User: This site on nucleoside 2-deoxyribosyltransferase combines greasy helical faces, an open strand and charged loops. How can a minibinder cover the hydrocarbon while satisfying the polar groups?

Target: MNKIVKINPIFKGRDFLRNDNLYFVLSPFKNPYNIIFSDHIKPTIEQIPNAICLRADNIYGNKPIIEDIWKSINEASIIIAELTERNPNVFYEVGMAHTIGKEVILITQSMDDVPFDLKHLRCIVYEYTPRGSKLLEQNLMNTIQQIK

Starting binder: GRRRKLWPYVFQFDDDEGNIRYQVYVFDVVDDGRRLYTVLILSLDRDDDDGRVLGMRLVPVEVDDDGDDFSFDDDDPRLARIIREVMADVLASQ

Folding the sequences together gives this model.
């Protein structure tokens, strides 16, 4: 095995204050996930009084650094993670969330995109169709209500 | 207060026997009385330009008081070998 070692420098562990109104979304920054976020996830969650639903690009622009993601994961009350197509950046960020015991709702268009190691967790399966998107919205709200 | 260090050490291994790339992150978690690390292993498809995730494993690792020895629970011999190698490197860098 060829090994490359990278030691992350220098951001200190910090006490972050949880924002009970913050919902943070981990998804690829490409379509259709951009549209799914803007049309279905964000508007649905923001029906909850005072709720703020953000992705990293809403806060940090289109090239956030790992410290930005780490801060938002710590501050969020609930994480929503899009696993469709098994994007490694999303899985890495889910790993960060799990390391600190953060509540994560998994969403996917196919259970084939959920690795065996995650299949015991809360997961919403949806289709990107008009009906499937409405079911995603309903299931997401119901799941948040069960957690809250 | 509590001091929390969460710095991923990052390792990468290519498996010569398969088309798998292991991307390994070690988070340093300080707990009163015991040192704890969390090892995240992503198994990636080497043939995929975007690095499609094939598997994900999150393994807690406890380090003894002397910092010389560690223990973890994982039943996959290949992943266990990776965990032992990355933890040896992390502990040696202390």
């Amino acid at each position: 095995m060829n090994k490359i070692v990278k030691i992350n420098p220098i951001f200190k562990g910090r006490d972050f204050l949880r924002n009970d109104n913050l919902y943070f979304v981990l998804s690829p920054f490409k379509n259709p996930y951009n549209i799914i976020f803007s049309d279905h996830i964000k508007p649905t969650i923001e029906q909850i009084p005072n709720a703020i639903c953000l992705r990293a690009d809403n806060i940090y622009g289109n090239k956030p650094i790992i410290e930005d993601i780490w801060k938002s994961i710590n501050e969020a009350s609930i994480i929503i993670a899009e696993l469709t197509e098994r994007n490694p950046n999303v899985f890495y960020e889910v790993g960060m969330a799990h390391t600190i015991g953060k509540e994560v709702i998994l969403i996917t268009q196919s259970m084939d995109d959920v690795p065996f190691d995650l299949k015991h967790l809360r997961c919403i399966v949806y289709e990107y169709t008009p009906r499937g998107s409405k079911l995603l919205e309903q299931n997401l709200m119901n799941t948040i209500q069960q957690i809250k | 207060g509590r001091r929390r260090k969460l710095w991923p050490y990052v390792f990468q291994f290519d498996d010569d026997e398969g088309n798998i790339r292991y991307q390994v992150y070690v988070f340093d978690v300080v707990d009163d009385g015991r040192r704890l690390y969390t090892v995240l292993i992503l198994s990636l498809d080497r043939d995929d330009d975007d690095g499609r995730v094939l598997g994900m494993r999150l393994v807690p690792v406890e380090v003894d008081d002397d910092g010389d020895d560690f223990s973890f629970d994982d039943d996959d011999p290949r992943l266990a070998r990776i965990i032992r190698e990355v933890m040896a490197d992390v502990l040696a860098s202390q």

Model: That depends on individual side chains. All structures and outcomes here are model predictions, untested by experiment. Each design edits the incumbent, the best binder so far. Edited residues are the binder's, and their contact partners are the target's.

User: What about glutamine in place of both Arg4, which grazes Trp70 and Ile100, and Leu42, which rests on Phe91 and Tyr92?

Model: Predicted affinity is much lower, and no reliable pose emerges. A polar amide probably suits that aromatic patch poorly, though either edit could be responsible.

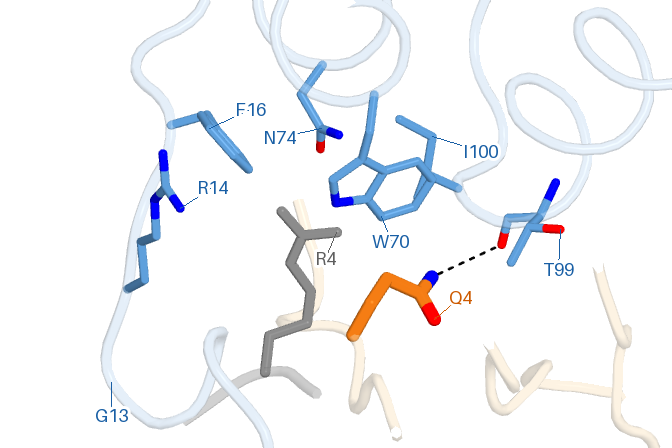
Glutamine (orange) in place of Arg4 (gray), near target Trp70 and Ile100 (blue). Here and below, any dashes link polar atoms that lie close in one sampled model; the text goes by what most predictions agree on, which may be fewer bonds.

User: Alanine in place of Phe27, which lies against Met96 and Thr99, and valine in place of Ile82, which meets Met1?

Model: This comes out far behind in the prediction, without a dependable pose. Both edits remove hydrocarbon, probably leaving gaps.

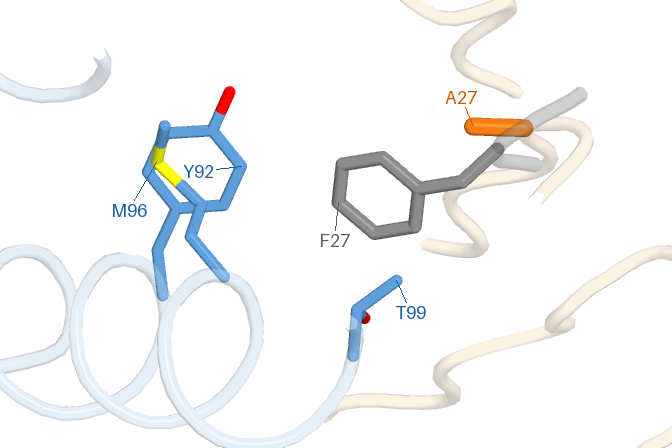
Alanine in place of Phe27, overlaid on the earlier pose by target Tyr92, Met96 and Thr99.

User: Methionine in place of Arg4, and leucine in place of Gly51, which brushes Pro88?

Model: This is a better predicted binder and becomes the incumbent. Met4 settles against Trp70 and Ile100, while Leu51 only brushes Pro88. A flexible, nonpolar chain plausibly suits position 4, though neither edit is isolated.

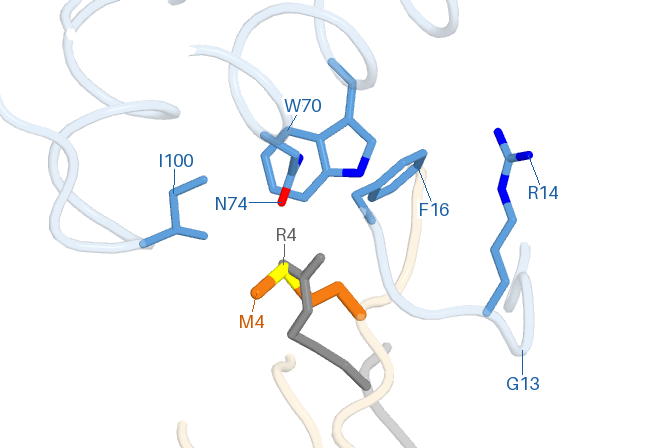
Methionine in place of Arg4, near target Trp70 and Ile100.

User: Proline in place of Val53, which hydrogen-bonds backbone to backbone with Arg86, and methionine in place of Leu58, against His98?

Model: The predicted effect is strongly negative. Met58 keeps His98, but Pro53 loses the backbone pairing, probably because proline has no amide hydrogen to donate.

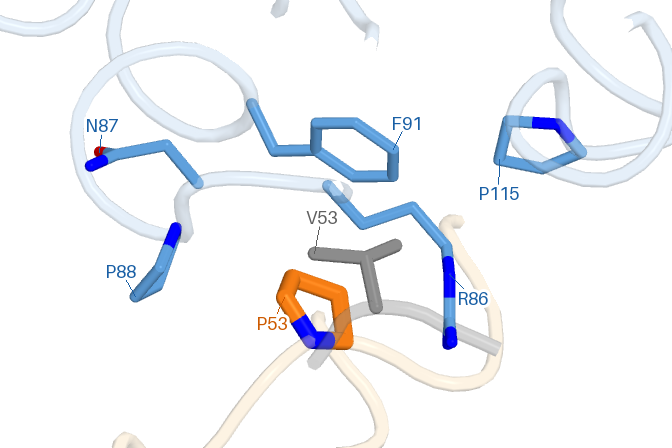
Proline in place of Val53, near target Arg86, Pro88 and Phe91.

User: Serine in place of Arg3, asparagine in place of Asp16, and proline in place of Val30? The first two graze Asp15 and Asn2 respectively; Val30 has no lasting partner.

Model: It is predicted to bind much worse. Ser3 skims Lys12 and Gly13, and binder Met4 loses Ile100. Proline may distort the binder's strand.

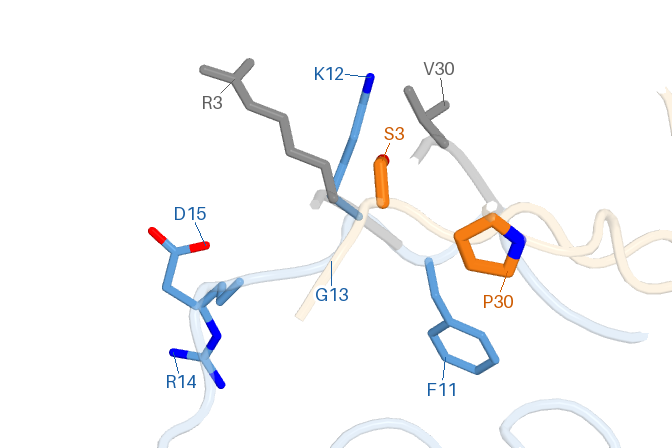
Serine in place of Arg3 and proline in place of Val30, with target Lys12, Gly13 and Asp15.

User: Lysine in place of Arg2, which has no stable contact, and leucine in place of Phe11, which skims Ile4 and Val5?

Model: Predicted affinity is lower. Neither new residue holds a contact, so the shorter leucine may fall short of the target's strand.

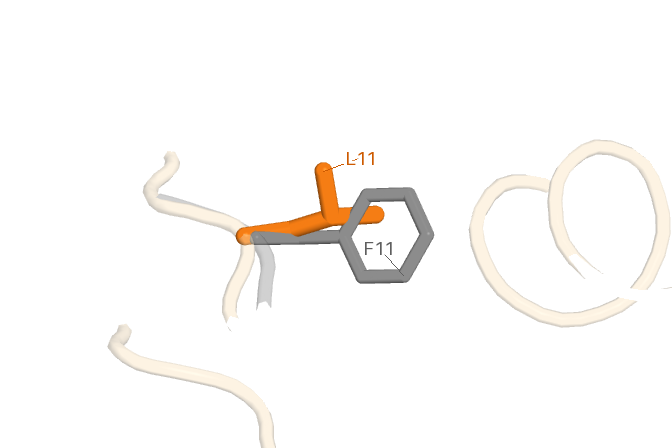
Leucine in place of Phe11, with the old binder overlaid on the new pose.

User: Glycine in place of Lys5, leucine in place of Tyr9, and tryptophan in place of Arg52? Lys5 brushes Phe11 and Trp70, Tyr9 brushes Ile7, and Arg52 leans on Arg86.

Model: The design falls far behind in the prediction, and its placement is uncertain. Glycine may loosen the binder's first strand.

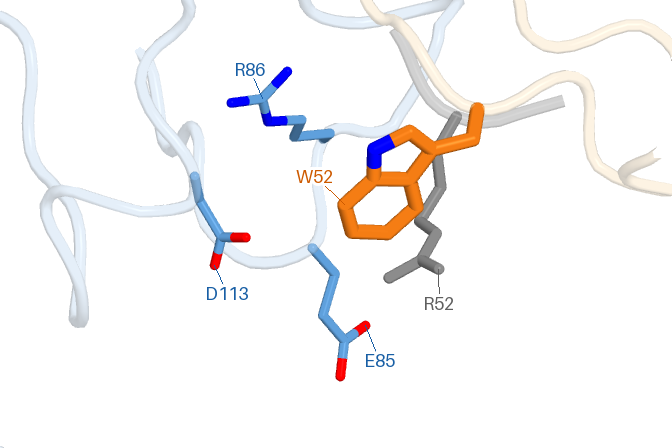
Tryptophan in place of Arg52, near target Glu85, Arg86 and Asp113.

User: Phenylalanine in place of both Arg3, by Asp15, and Met4, against Trp70 and Ile100?

Model: This is a much poorer predicted binder. The pose moves and neither ring finds a steady partner, suggesting that shape matters here as well as greasiness.

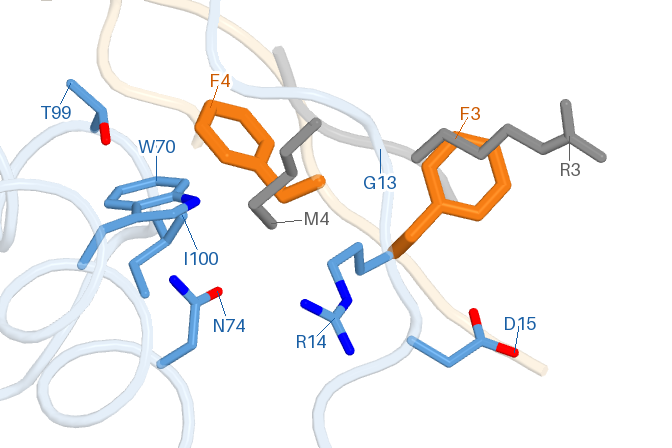
Phenylalanine in place of Arg3 and Met4, near target Asp15, Trp70 and Ile100.

User: Glutamine in place of Arg3, phenylalanine in place of Tyr9, and asparagine in place of Arg52, by Asp15, Ile7 and Arg86 respectively?

Model: It comes out behind in the prediction. Phe9 sits closer against Ile7, but Asn52 only grazes Glu85 and Arg86, and binder Met56 loses a backbone hydrogen bond to Asp117. Those losses may outweigh the gain.

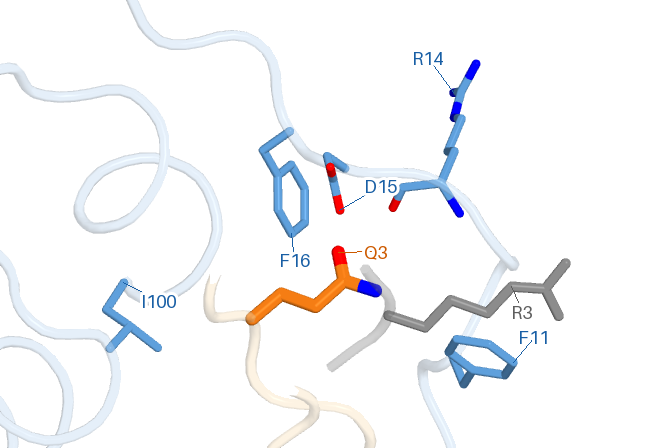
Glutamine in place of Arg3, near target Arg14 and Asp15, with the old binder overlaid.

User: Valine in place of Arg2, isoleucine in place of Asp14, which grazes Met1 and Asn2, and lysine in place of Leu40, which covers Tyr92 and Gly95?

Model: Predicted affinity is far lower, with no trustworthy pose. Burying lysine's charge against that helix is a likely cost.

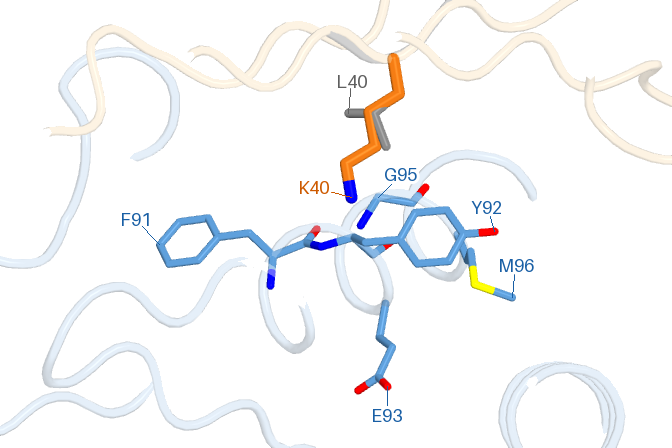
Lysine in place of Leu40, overlaid on the earlier pose by target Tyr92 and Gly95.

User: Leucine in place of Phe11, tyrosine in place of Asp14, and isoleucine in place of Tyr25, which rests on Tyr92?

Model: The predicted effect is large and negative. Leu11 and Tyr14 hold no contacts, and binder Leu58 loses His98. Ile25 keeps Tyr92 but probably covers it less well than a ring.

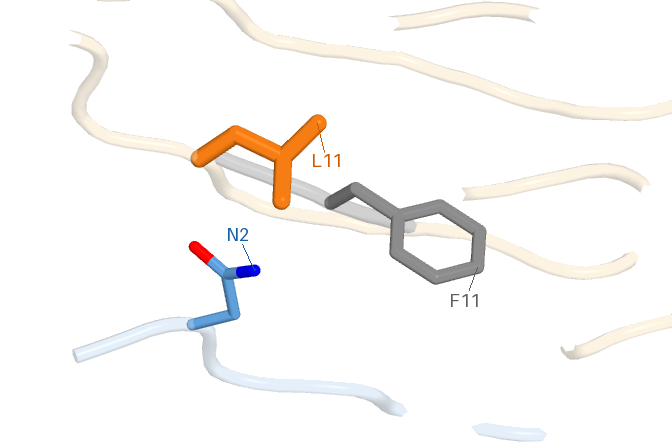
Leucine in place of Phe11, near target Asn2, with the old binder overlaid.

User: Lysine in place of Arg3, glutamate in place of Asp16, and isoleucine in place of Leu40, on Tyr92 and Gly95?

Model: It is predicted to bind far worse. Lys3 and Glu16 lack steady partners, and Ile40 keeps Gly95 but loses Tyr92, perhaps because it branches closer to the backbone.

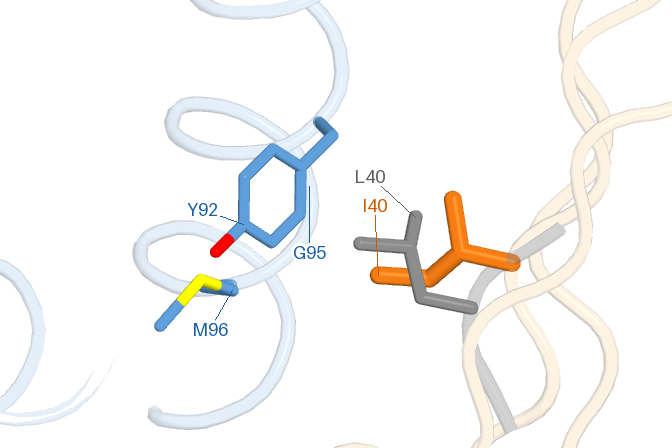
Isoleucine in place of Leu40, near target Tyr92 and Gly95.

User: Leucine in place of Phe13, against Ile4; methionine in place of Leu42, against Phe91 and Tyr92; and asparagine in place of Ser93, which has no partner?

Model: This lands well behind in the prediction, with no convincing pose. Both packing positions stay nonpolar, so altered shape may be the cause.

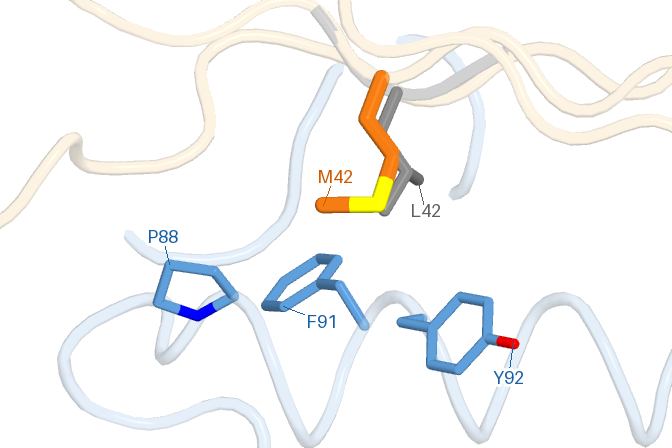
Methionine in place of Leu42, near target Phe91 and Tyr92.

User: Tyrosine in place of Phe27, aspartate in place of Leu40, and glycine in place of Leu51? The first two share Tyr92, and Leu51 skims Pro88.

Model: Predicted affinity is much lower. Tyr27 and Asp40 both lose Tyr92, and Asp40 scarcely reaches Gly95. This surface probably compensates poorly for a charged group's lost water.

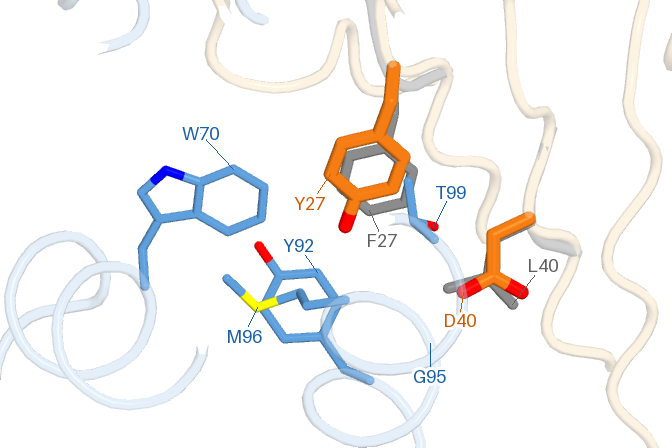
Tyrosine in place of Phe27 and aspartate in place of Leu40, near target Tyr92, Gly95 and Met96.

User: Isoleucine in place of Asp14, by Met1 and Asn2, and tyrosine in place of Leu42, on Phe91 and Tyr92?

Model: It is a far poorer predicted binder, again without a reliable pose. Glutamine and methionine at position 42 accompany similar outcomes, hinting at a close fit for leucine.

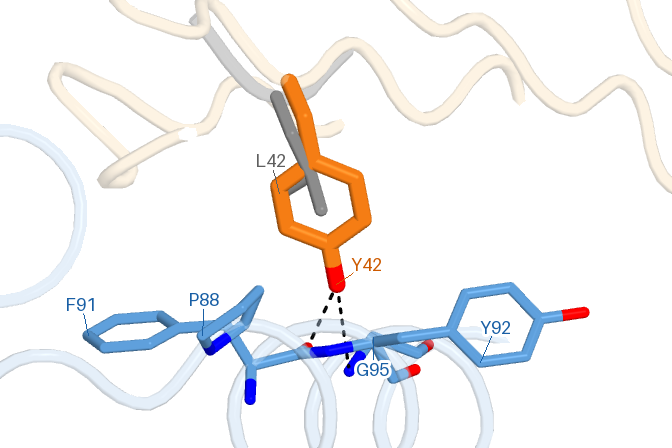
Tyrosine in place of Leu42, near target Phe91 and Tyr92.

User: Tryptophan in place of Tyr9, by Ile7; leucine in place of Val10, backbone-paired with Lys6; and methionine in place of Leu51, by Pro88?

Model: The predicted effect is negative. The pose moves, and Trp9 and Leu10 lose their contacts. Extra bulk may disturb the strand pairing.

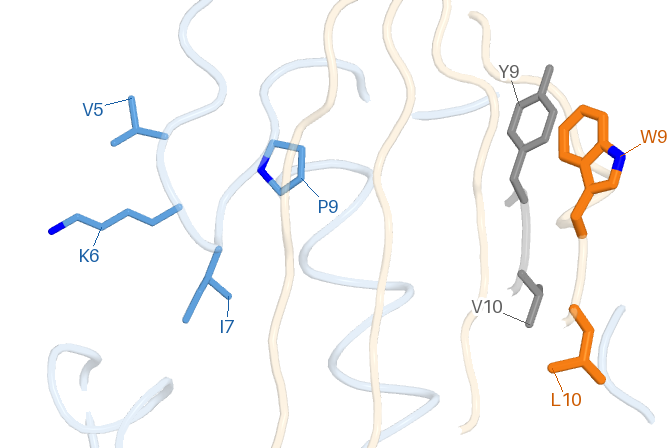
Tryptophan in place of Tyr9 and leucine in place of Val10, near target Lys6 and Ile7.

User: Threonine in place of Leu6, tyrosine in place of Trp7, and glutamate in place of Arg81? Leu6 meets Lys12, Glu67 and Trp70; Trp7 meets Ile66 and hydrogen-bonds to Glu67; Arg81 has no partner.

Model: This comes out ahead in the prediction and becomes the incumbent. Thr6 rests on Pro9. Tyr7 nestles among Phe11, Ile66, Glu67 and Trp70, hydrogen-bonding to Glu67's backbone. The smaller ring may fit better, though the edits share the credit.

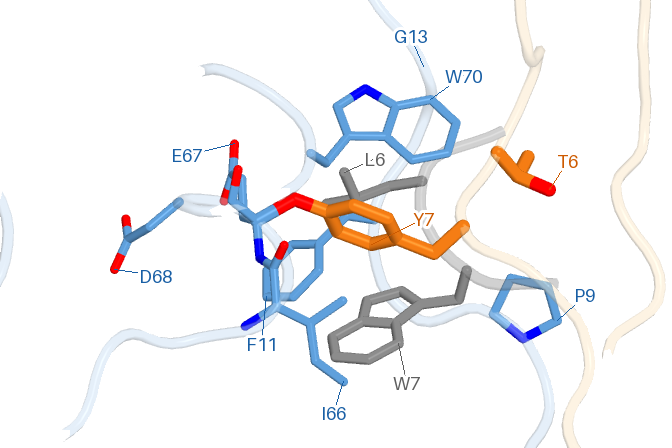
Threonine in place of Leu6 and tyrosine in place of Trp7, near target Pro9, Glu67 and Trp70.

User: Threonine in place of Lys5, glutamine in place of Pro8, and glutamate in place of Gln12? Lys5 and Gln12 pair with the backbones of Gly13 and Ile4 respectively, and Pro8 touches Tyr92.

Model: Predicted affinity is higher, so these edits stay. The pose shifts: both pairings disappear, but Gln8 pairs with Ile7's backbone and binder Arg2 hydrogen-bonds to Asn74. Removing proline frees an amide hydrogen, which may favor this arrangement.

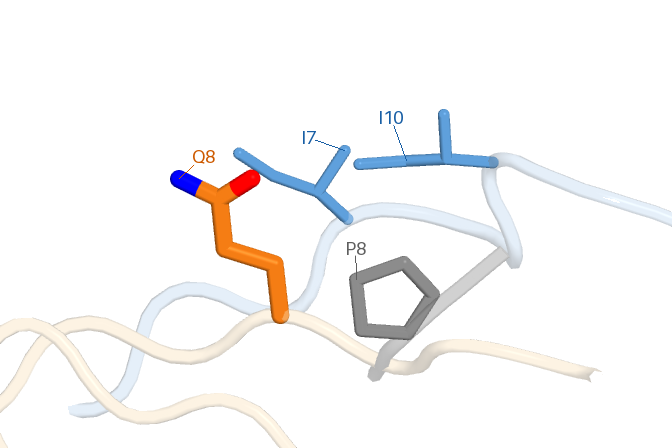
Glutamine in place of Pro8, near target Ile7 and Ile10, with the old binder overlaid.

User: Which design is best overall?

Model: That last one, which has a confidently modelled interface and is predicted to bind far better than the start.

Final binder: GRRMTTYQYVFEFDDDEGNIRYQVYVFDVVDDGRRLYTVLILSLDRDDDDLRVLGMRLVPVEVDDDGDDFSFDDDDPRLAEIIREVMADVLASQ

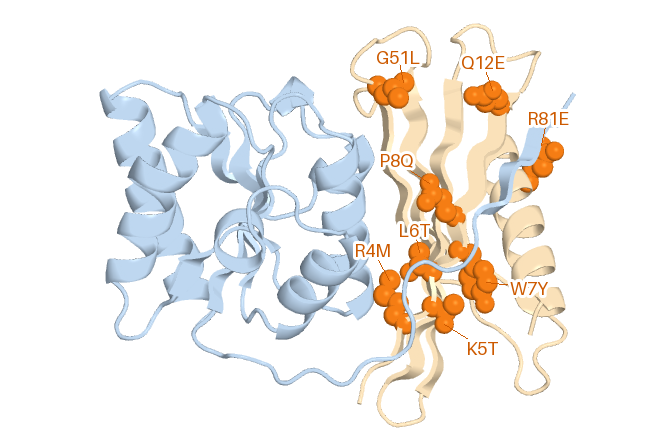
The final complex, with the target pale blue, the binder pale orange and changed side chains as orange spheres.

User: What does this target want?

Model: The predictions favor close, mostly nonpolar packing along the target helix from Phe91 to Thr99, supplied by binder Tyr25, Phe27, Leu40, Leu42, Met56 and Leu58. Flexible Met4 covers target Trp70 and Met96. Around these, binder Arg2, Gln8 and Val53 pair with the backbones of target Arg14, Ile7 and Arg86. Binder Thr38 hydrogen-bonds to Thr99, and binder Arg57 forms a salt bridge with Asp117.

The predictions disfavor charge at binder position 40, reshaping 27, 40 or 42, phenylalanine at 4, and proline where the backbone must donate a hydrogen bond. Because the edits come in groups, each single-position preference remains an inference.